The target is a YqcC family protein from Parashewanella, possibly a single domain of it: MTQLIQQKLQLIEQMLKKHDLWSAQTPTTEQLSSTTPFAYDVMPFEQWLQFIFIPKIQFLIDSEQALPSSMSISPMAEHVWGQQAQLEPLIELLKATDTLFND

The starting nanobody, numbered sequentially along its chain, is: QVQLQESGGGLVQPGGSLRLSCAASGRTSNAWATSWFRQAPGKEREFVAVAYRGSGRTFYADSVQGRFTVSRDDAKNTVYLQMNSLKPEDTAVYYCAIDVMIGVLGNERYWGQGTQVTVSA

This is the structural model for those sequences.
């Protein structure tokens, strides 16, 4: 479980970089402090993945804490990227990632 | 609850260096990120740097990239900001913040009270 999720995090990072979605921009104060789901009111979904999701899951893995037993990030990916055919592999990667959390 | 105490601020000449500390106490086991922010008089608080606990990655505002370095001493529950090549524009109250995980989607942020950095001839 943990090893498979670690591999998915690495693949997500690689895919974000491949599609020029990995940001060099600094987060704003408001962006880092958002409490809304996916921080949708203050940052693009790819930045939420980069600055919030990946670091949080990596922290759980490295601290040997329980991983979430339910997670659903792929519906947001479909919402924001569903009209971009070139991003379909990234959406599928996020669907596979959701499946790992739900097992 | 988490309590944060910044220290290490002071008066320094342009080109000088300071090292800020942010000591955390309380329930820090679910803390996943520590950040530095600053606020100059009459301006909004702005991001300076972040250190992620799990990955060890750091990220910096463009205005401080290459001059500031964030580091962590997990044994002391302390995060540092090494500030080199200081400029008058770096004059501000510097705040640390710690982000505590409440599930994967939830977060609670705690702030320190700040430490003054003044860069003046």
């Amino acid at each position: 479980m943990t090893q498979l999720i670690q591999q998915k995090l690495q693949l997500i990072e690689q895919m974000l970089k491949k599609h020029d979605l990995w940001s060099a921009q600094t987060p704003t104060t408001e962006q880092l402090s958002s409490t809304t789901p996916f921080a949708y009111d203050v940052m693009p979904f790819e930045q939420w993945l980069q600055f919030i999701f990946i670091p949080k899951i990596q922290f759980l893995i490295d601290s040997e804490q329980a991983l979430p037993s339910s997670m659903s990030i792929s519906p947001m990916a479909e919402h924001v990227w569903g009209q971009q055919a070139q991003l379909e592999p990234l959406i599928e990667l996020l669907k596979a990632t959701d499946t790992l959390f739900n097992d | 609850q988490v309590q944060l105490q910044e220290s290490g601020g002071g008066l320094v000449q342009p080109g000088g260096s300071l090292r800020l500390s942010c000591a955390a106490s309380g329930r820090t086991s679910n803390a996943w990120a520590t950040s530095w922010f600053r606020q100059a008089p009459g301006k909004e608080r702005e991001f300076v740097a972040v250190a992620y606990r799990g990955s060890g990655r750091t990220f910096y505002a463009d205005s401080v990239q290459g001059r500031f370095t964030v580091s962590r001493d997990d044994a002391k529950n302390t995060v540092y900001l090494q500030m080199n090549s200081l400029k008058p524009e770096d004059t501000a109250v510097y705040y640390c913040a710690i982000d505590v995980m409440i599930g994967v989607l939830g977060n609670e942020r705690y702030w320190g009270q700040g430490t003054q950095v003044t860069v003046s001839a």

All structures and binding outcomes here are computed, reflecting the quality of a predicted interface, and none has been tested by experiment.

The first mutant carries S55A in the binder's CDR2. The serine has no assignable contacts, because the starting design cannot be placed on the target with confidence. Predicted affinity increases, and this mutant becomes the running best. A55 rests against target Q58, and its backbone forms a hydrogen bond with target D62. A methyl group may suit this close approach because, unlike a hydroxyl, it needs no polar partner when covered.

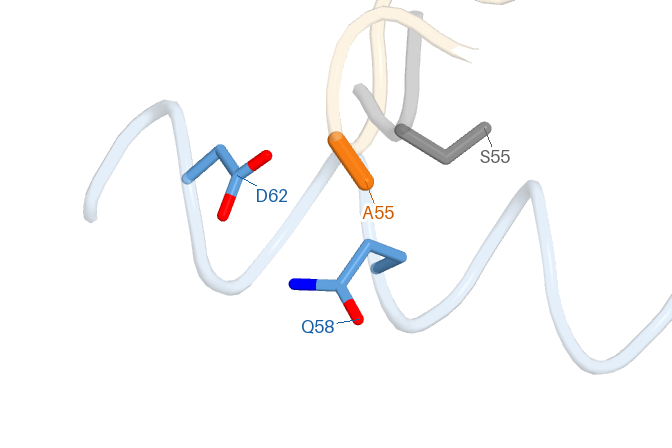
S55A beside target Q58 and D62, with the old side chain in gray, the new one in orange and target residues in blue. Only one of the repeated predictions is pictured each time, with dashes for its possible hydrogen bonds; the discussion ignores those that don't recur across predictions.

N30R replaces a CDR1 asparagine that is hydrogen-bonded to target Q65. The calculation favors the substitution, which is carried forward. Arginine preserves the bond, and the backbone of binder S29 now engages Q65 too. The longer side chain perhaps lets the loop settle more comfortably.

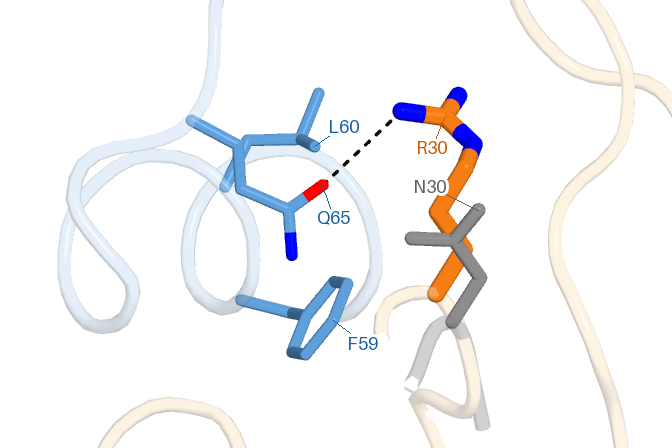
N30R with target F59, L60 and Q65.

R30T+R53Q+R57H exchanges the binder arginines that respectively bond to target Q65, lie against target F59 and form a salt bridge with target E13. This mutant is expected to be a much weaker binder and is dropped. No reliable pose remains. Shorter, largely neutral side chains could forfeit both reach and charge pairing, though no single substitution can be blamed.

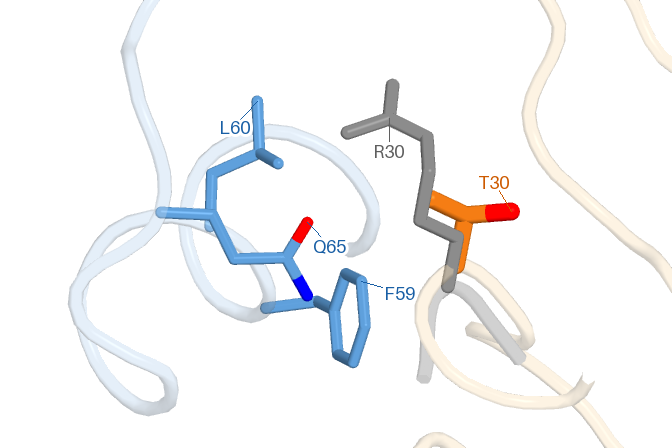
R30T with target F59, L60 and Q65.

In CDR2, Y52D replaces a tyrosine that sits against target P55. Predicted affinity decreases sharply, leaving the running best unchanged. The model can no longer place the binder confidently. Aromatic faces pair well with proline rings, and a small, charged carboxylate is probably a poor stand-in.

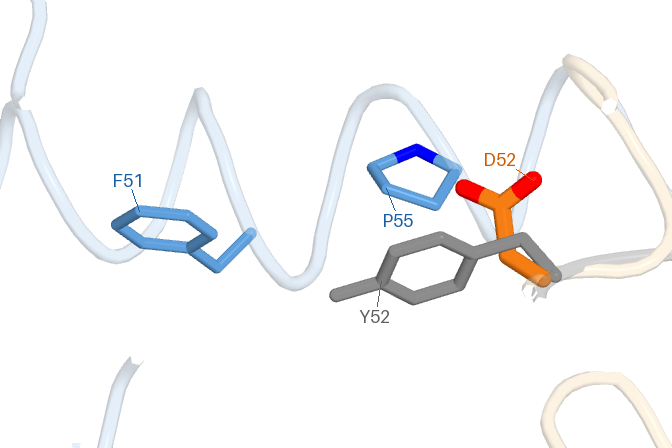
Y52D with target F51 and P55.

W32Y+Y52L+R53L alters the CDR1 tryptophan lying across target P55, K56 and F59, along with the CDR2 residues touching target P55 and F59. The combination is strongly disfavored by the calculation and is set aside. Its pose is uncertain. The new side chains can all make nonpolar contacts, so shape and size may matter as much as hydrophobicity on this helix.

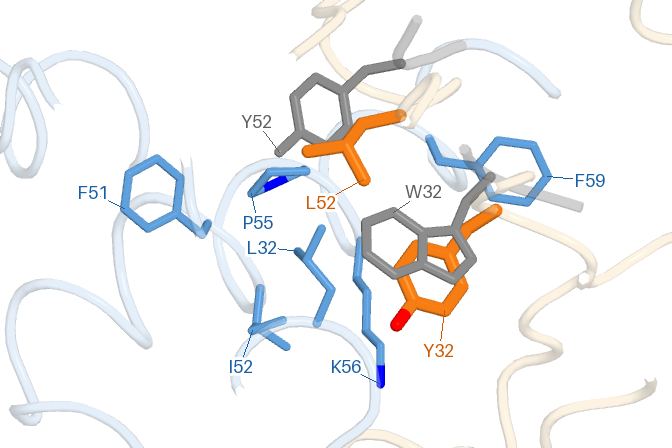
W32Y and Y52L with target F51, I52, P55, K56 and F59.

Y52S puts a small, neutral residue in place of the ring on target P55. It is predicted to impair binding severely, so tyrosine stays. Again there is no dependable pose. Since serine fares as aspartate does, the likely problem is loss of the large ring, beyond any cost of added charge.

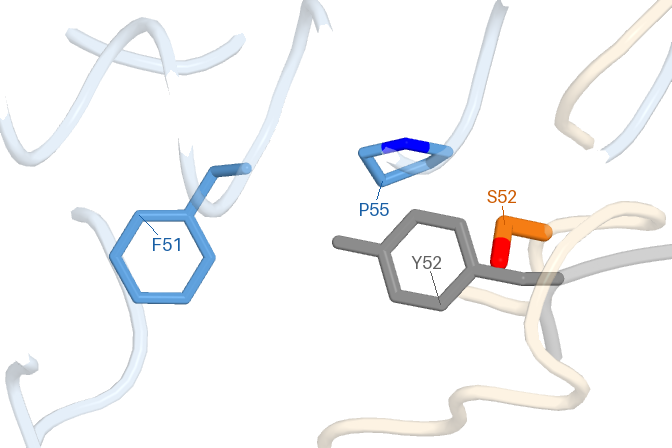
Y52S with target F51 and P55.

Y52R+G106L+N107R changes the same tyrosine and two CDR3 residues: G106, whose backbone bonds to target K56, and N107, which grazes target L32 and K56. Predicted affinity falls steeply, and none of the substitutions is kept. The binding mode becomes uncertain. Removing Y52 could suffice to explain this, so little is learned about CDR3.

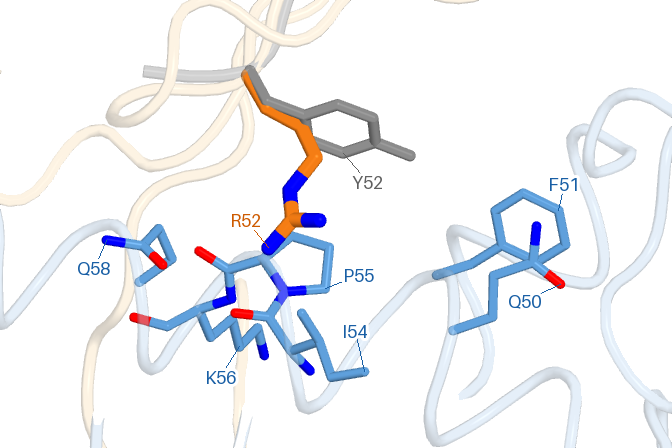
Y52R, laid onto the earlier design's pose, with target F51, P55, K56 and Q58.

L105Y replaces a CDR3 leucine that contacts target W48, K56 and M71 and makes a backbone hydrogen bond to K56. The mutant is expected to be a stronger binder and becomes the running best. Y105 lies against target F38 and W48, while binder V104 takes up the backbone bond to K56 and nestles against target W48 and F53. The loop appears to rearrange so that both residues cover this aromatic patch.

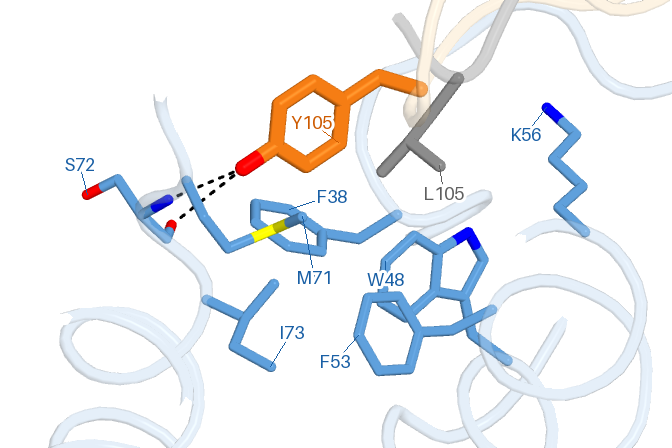
L105Y with target F38, W48, F53, K56 and M71.

A31W enlarges a CDR1 residue that only brushes target F59. The calculation disfavors it, and alanine is retained. Tryptophan makes no more contact than alanine did. Elsewhere, binder R109 reaches target S33, while the binder's own F59 leaves target Q25. These shifts do not clearly explain the decline.

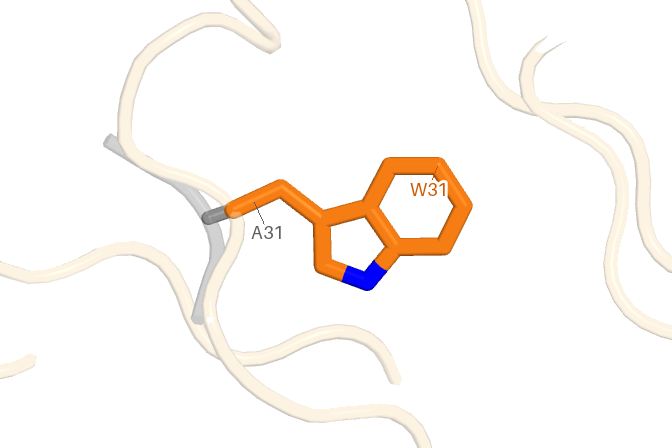
A31W, with no target residue near enough to be drawn.

W32Q replaces the binder's indole, which in the running best spans target I52, P55, K56 and F59. Predicted affinity decreases greatly, and the substitution is rejected. No confident placement survives. A narrow, polar amide presumably cannot cover the nonpolar surface that tryptophan buries across successive helical turns.

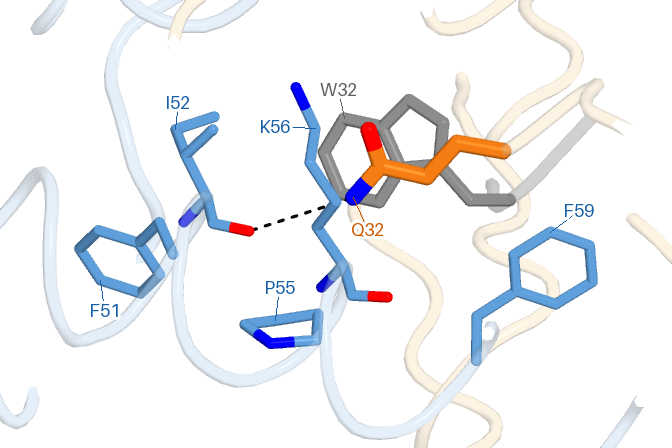
W32Q with target I52, P55, K56 and F59.

Y105I+G106Y changes the binder tyrosine on target F38 and W48 and the glycine whose backbone bonds to target K56. The pair is predicted to impair binding and is not adopted. I105 holds target F38 but loses W48, and both new residues touch target P37. The backbone bond persists and binder G103 adds another to K56, but binder M101 leaves target F59, and binder F59 leaves target Q25 and T26. The contact with P37 apparently fails to repay these losses.

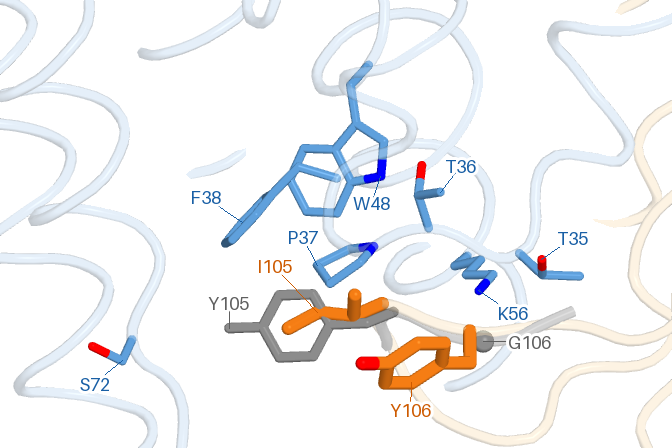
Y105I and G106Y with target P37, F38, W48 and K56.

A55Y puts a large ring where the binder's alanine meets target Q58 and bonds through its backbone to target D62. A weaker binder is expected, so alanine stays. Tyrosine still touches Q58, but the bond to D62 disappears, as does the contact of binder F59 with target Q25. Its bulk may hold CDR2 away from the helix.

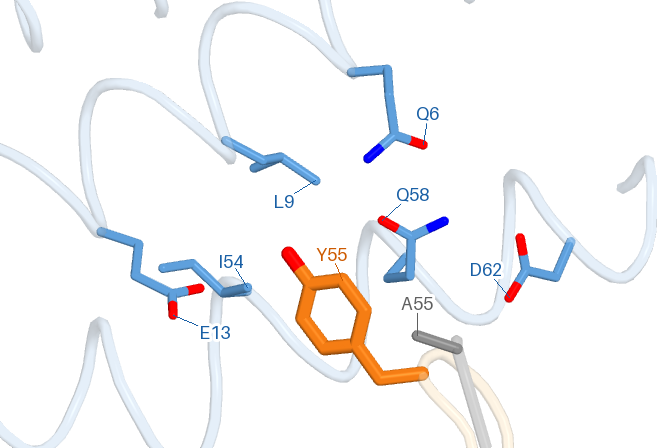
A55Y with target E13, I54, Q58 and D62.

R53Y replaces the CDR2 arginine resting on target F59. Predicted affinity is essentially unchanged, and the running best keeps arginine. Tyrosine lies against the same ring, suggesting that either flat group serves and that positive charge is dispensable here.

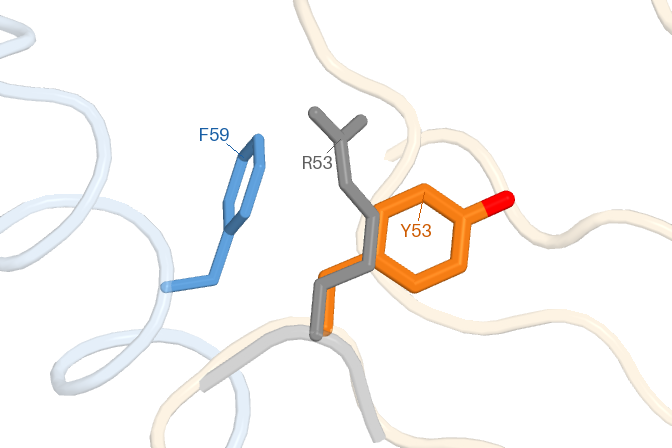
R53Y with target F59.

W32L+G106Q+R109F alters the tryptophan on the target helix, the glycine bonded to target K56 and a CDR3 arginine that leans on target L32. This mutant is heavily disfavored by the calculation and discarded. It has no trustworthy pose. Loss of the indole is a plausible cause, given W32Q, although the other substitutions may contribute.

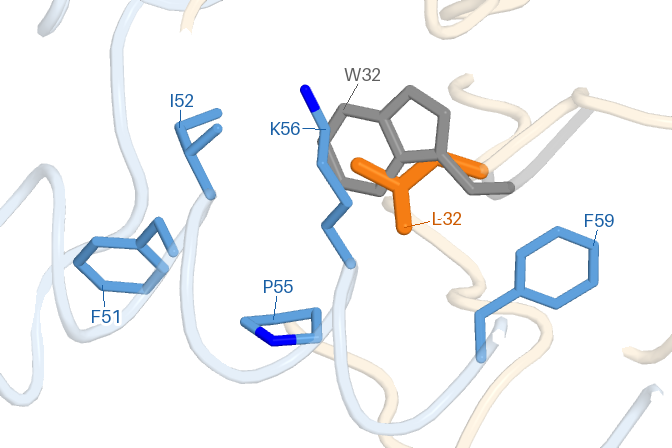
W32L with target I52, P55, K56 and F59.

I102E introduces a charge at a CDR3 position with no persistent target contact. The calculation is indifferent, and isoleucine is retained. Glutamate also finds no steady partner and probably faces solvent. Binder R109 gains contact with target S33, without evident benefit.

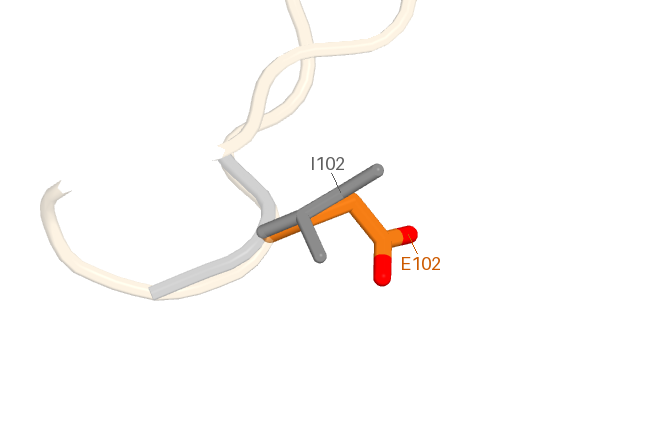
I102E, with no target residue near enough to be drawn.

A31S adds a hydroxyl to the binder alanine that skims target F59. Predicted binding stays about the same, as does the running best. Serine makes the same glancing contact, consistent with a peripheral position that accepts either small residue.

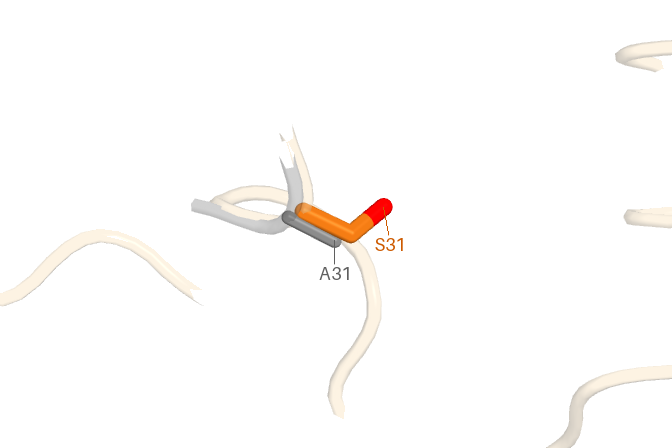
A31S, with no target residue near enough to be drawn.

Y52F+R53Y+G54K changes three consecutive CDR2 residues. Y52 now bonds to the backbone of target F51 as well as covering P55, R53 rests on target F59, and G54 lightly touches target P55, Q58, F59 and D62. Predicted affinity drops sharply, and the mutant is abandoned. Its placement is unreliable. Because R53Y alone is neutral, suspicion falls on the missing tyrosine hydroxyl, on lysine crowding the space beside glycine, or on both.

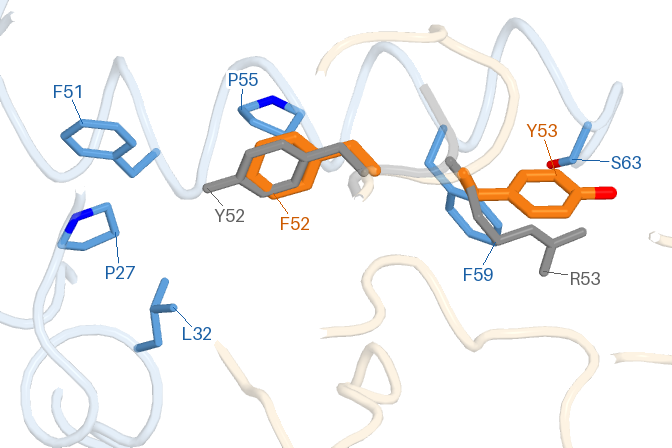
Y52F and R53Y with target F51, P55 and F59.

F59Y+N107H replaces the CDR2 phenylalanine on target Q25 and T26 and the CDR3 asparagine that grazes target L32, T35 and K56. The pair is predicted to improve binding and joins the running best. Y59 contacts target T26 and F51 and forms a hydrogen bond with Q50. H107 lies against target K56 and bonds to both that lysine and the backbone of target L32. Binder Y52 also gains packing against target F51 and binder G103 bonds to K56, though binder M101 loses target F59. Both new rings combine packing with hydrogen bonding, so either could account for the gain.

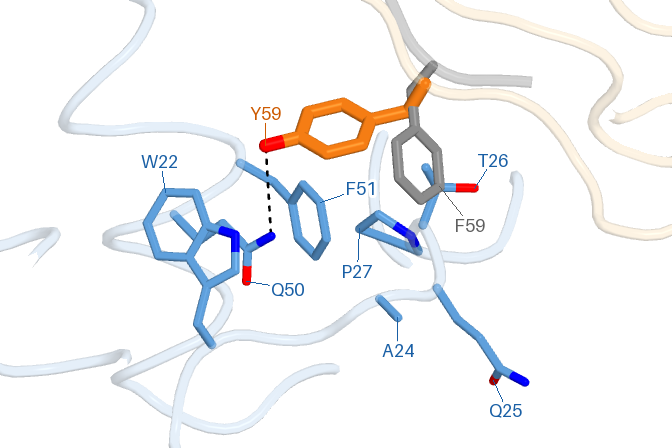
F59Y with target Q25, T26, Q50 and F51.

S29E+V100I+G106R changes binder S29 and G106, whose backbones bond to target Q65 and K56 respectively, and V100, which has no lasting target contact. The calculation favors this mutant, making it the running best. Both backbone bonds persist, and I100 remains without a steady partner, so the contacts leave the improvement unexplained.

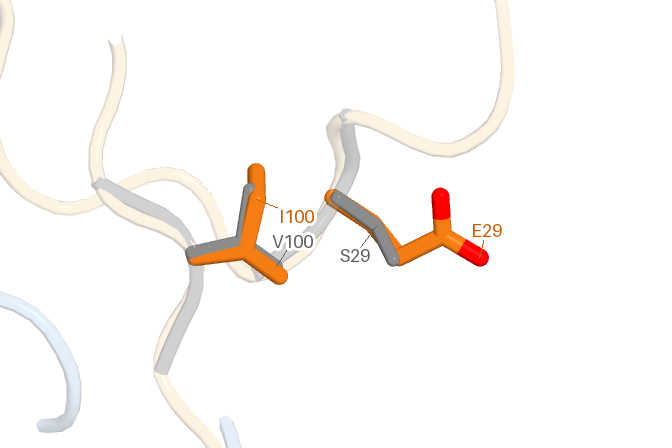
S29E and V100I, with no target residue near enough to be drawn.

The best design overall carries S29E+N30R+S55A+F59Y+V100I+L105Y+G106R+N107H. It has a confidently modelled interface and is expected to be a far stronger binder than the start: QVQLQESGGGLVQPGGSLRLSCAASGRTERAWATSWFRQAPGKEREFVAVAYRGAGRTYYADSVQGRFTVSRDDAKNTVYLQMNSLKPEDTAVYYCAIDIMIGVYRHERYWGQGTQVTVSA

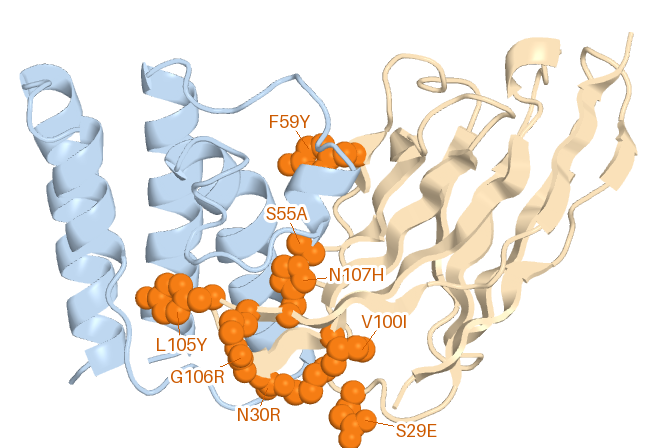
The final complex, with the target in pale blue, the binder in pale orange and side chains that differ from the start as orange spheres.

The predictions favor a binder that covers the target helix from F51 to F59 with large aromatic side chains. Binder W32 and Y52 appear central, since every mutant that replaces either loses its confident pose. Nearby, the calculation prefers alanine at binder position 55, close to target Q58 and D62, and accepts arginine or tyrosine at 53. Binder Y59 adds a ring with a hydroxyl for target Q50. At the edges, binder R30 bonds to target Q65 and binder R57 pairs with target E13.

In CDR3, the favored arrangement sets V104 and an aromatic Y105 on the nonpolar patch around target F38, W48 and F53. Target K56 is engaged by the backbone at binder positions 103, 104 and 106, and by H107. Binder position 102 tolerates a charge, and 31 accepts either small residue tried. The predictions argue against replacing W32 or Y52, adding bulky rings at 31 or 55, and removing the arginines at 30, 53 and 57 together.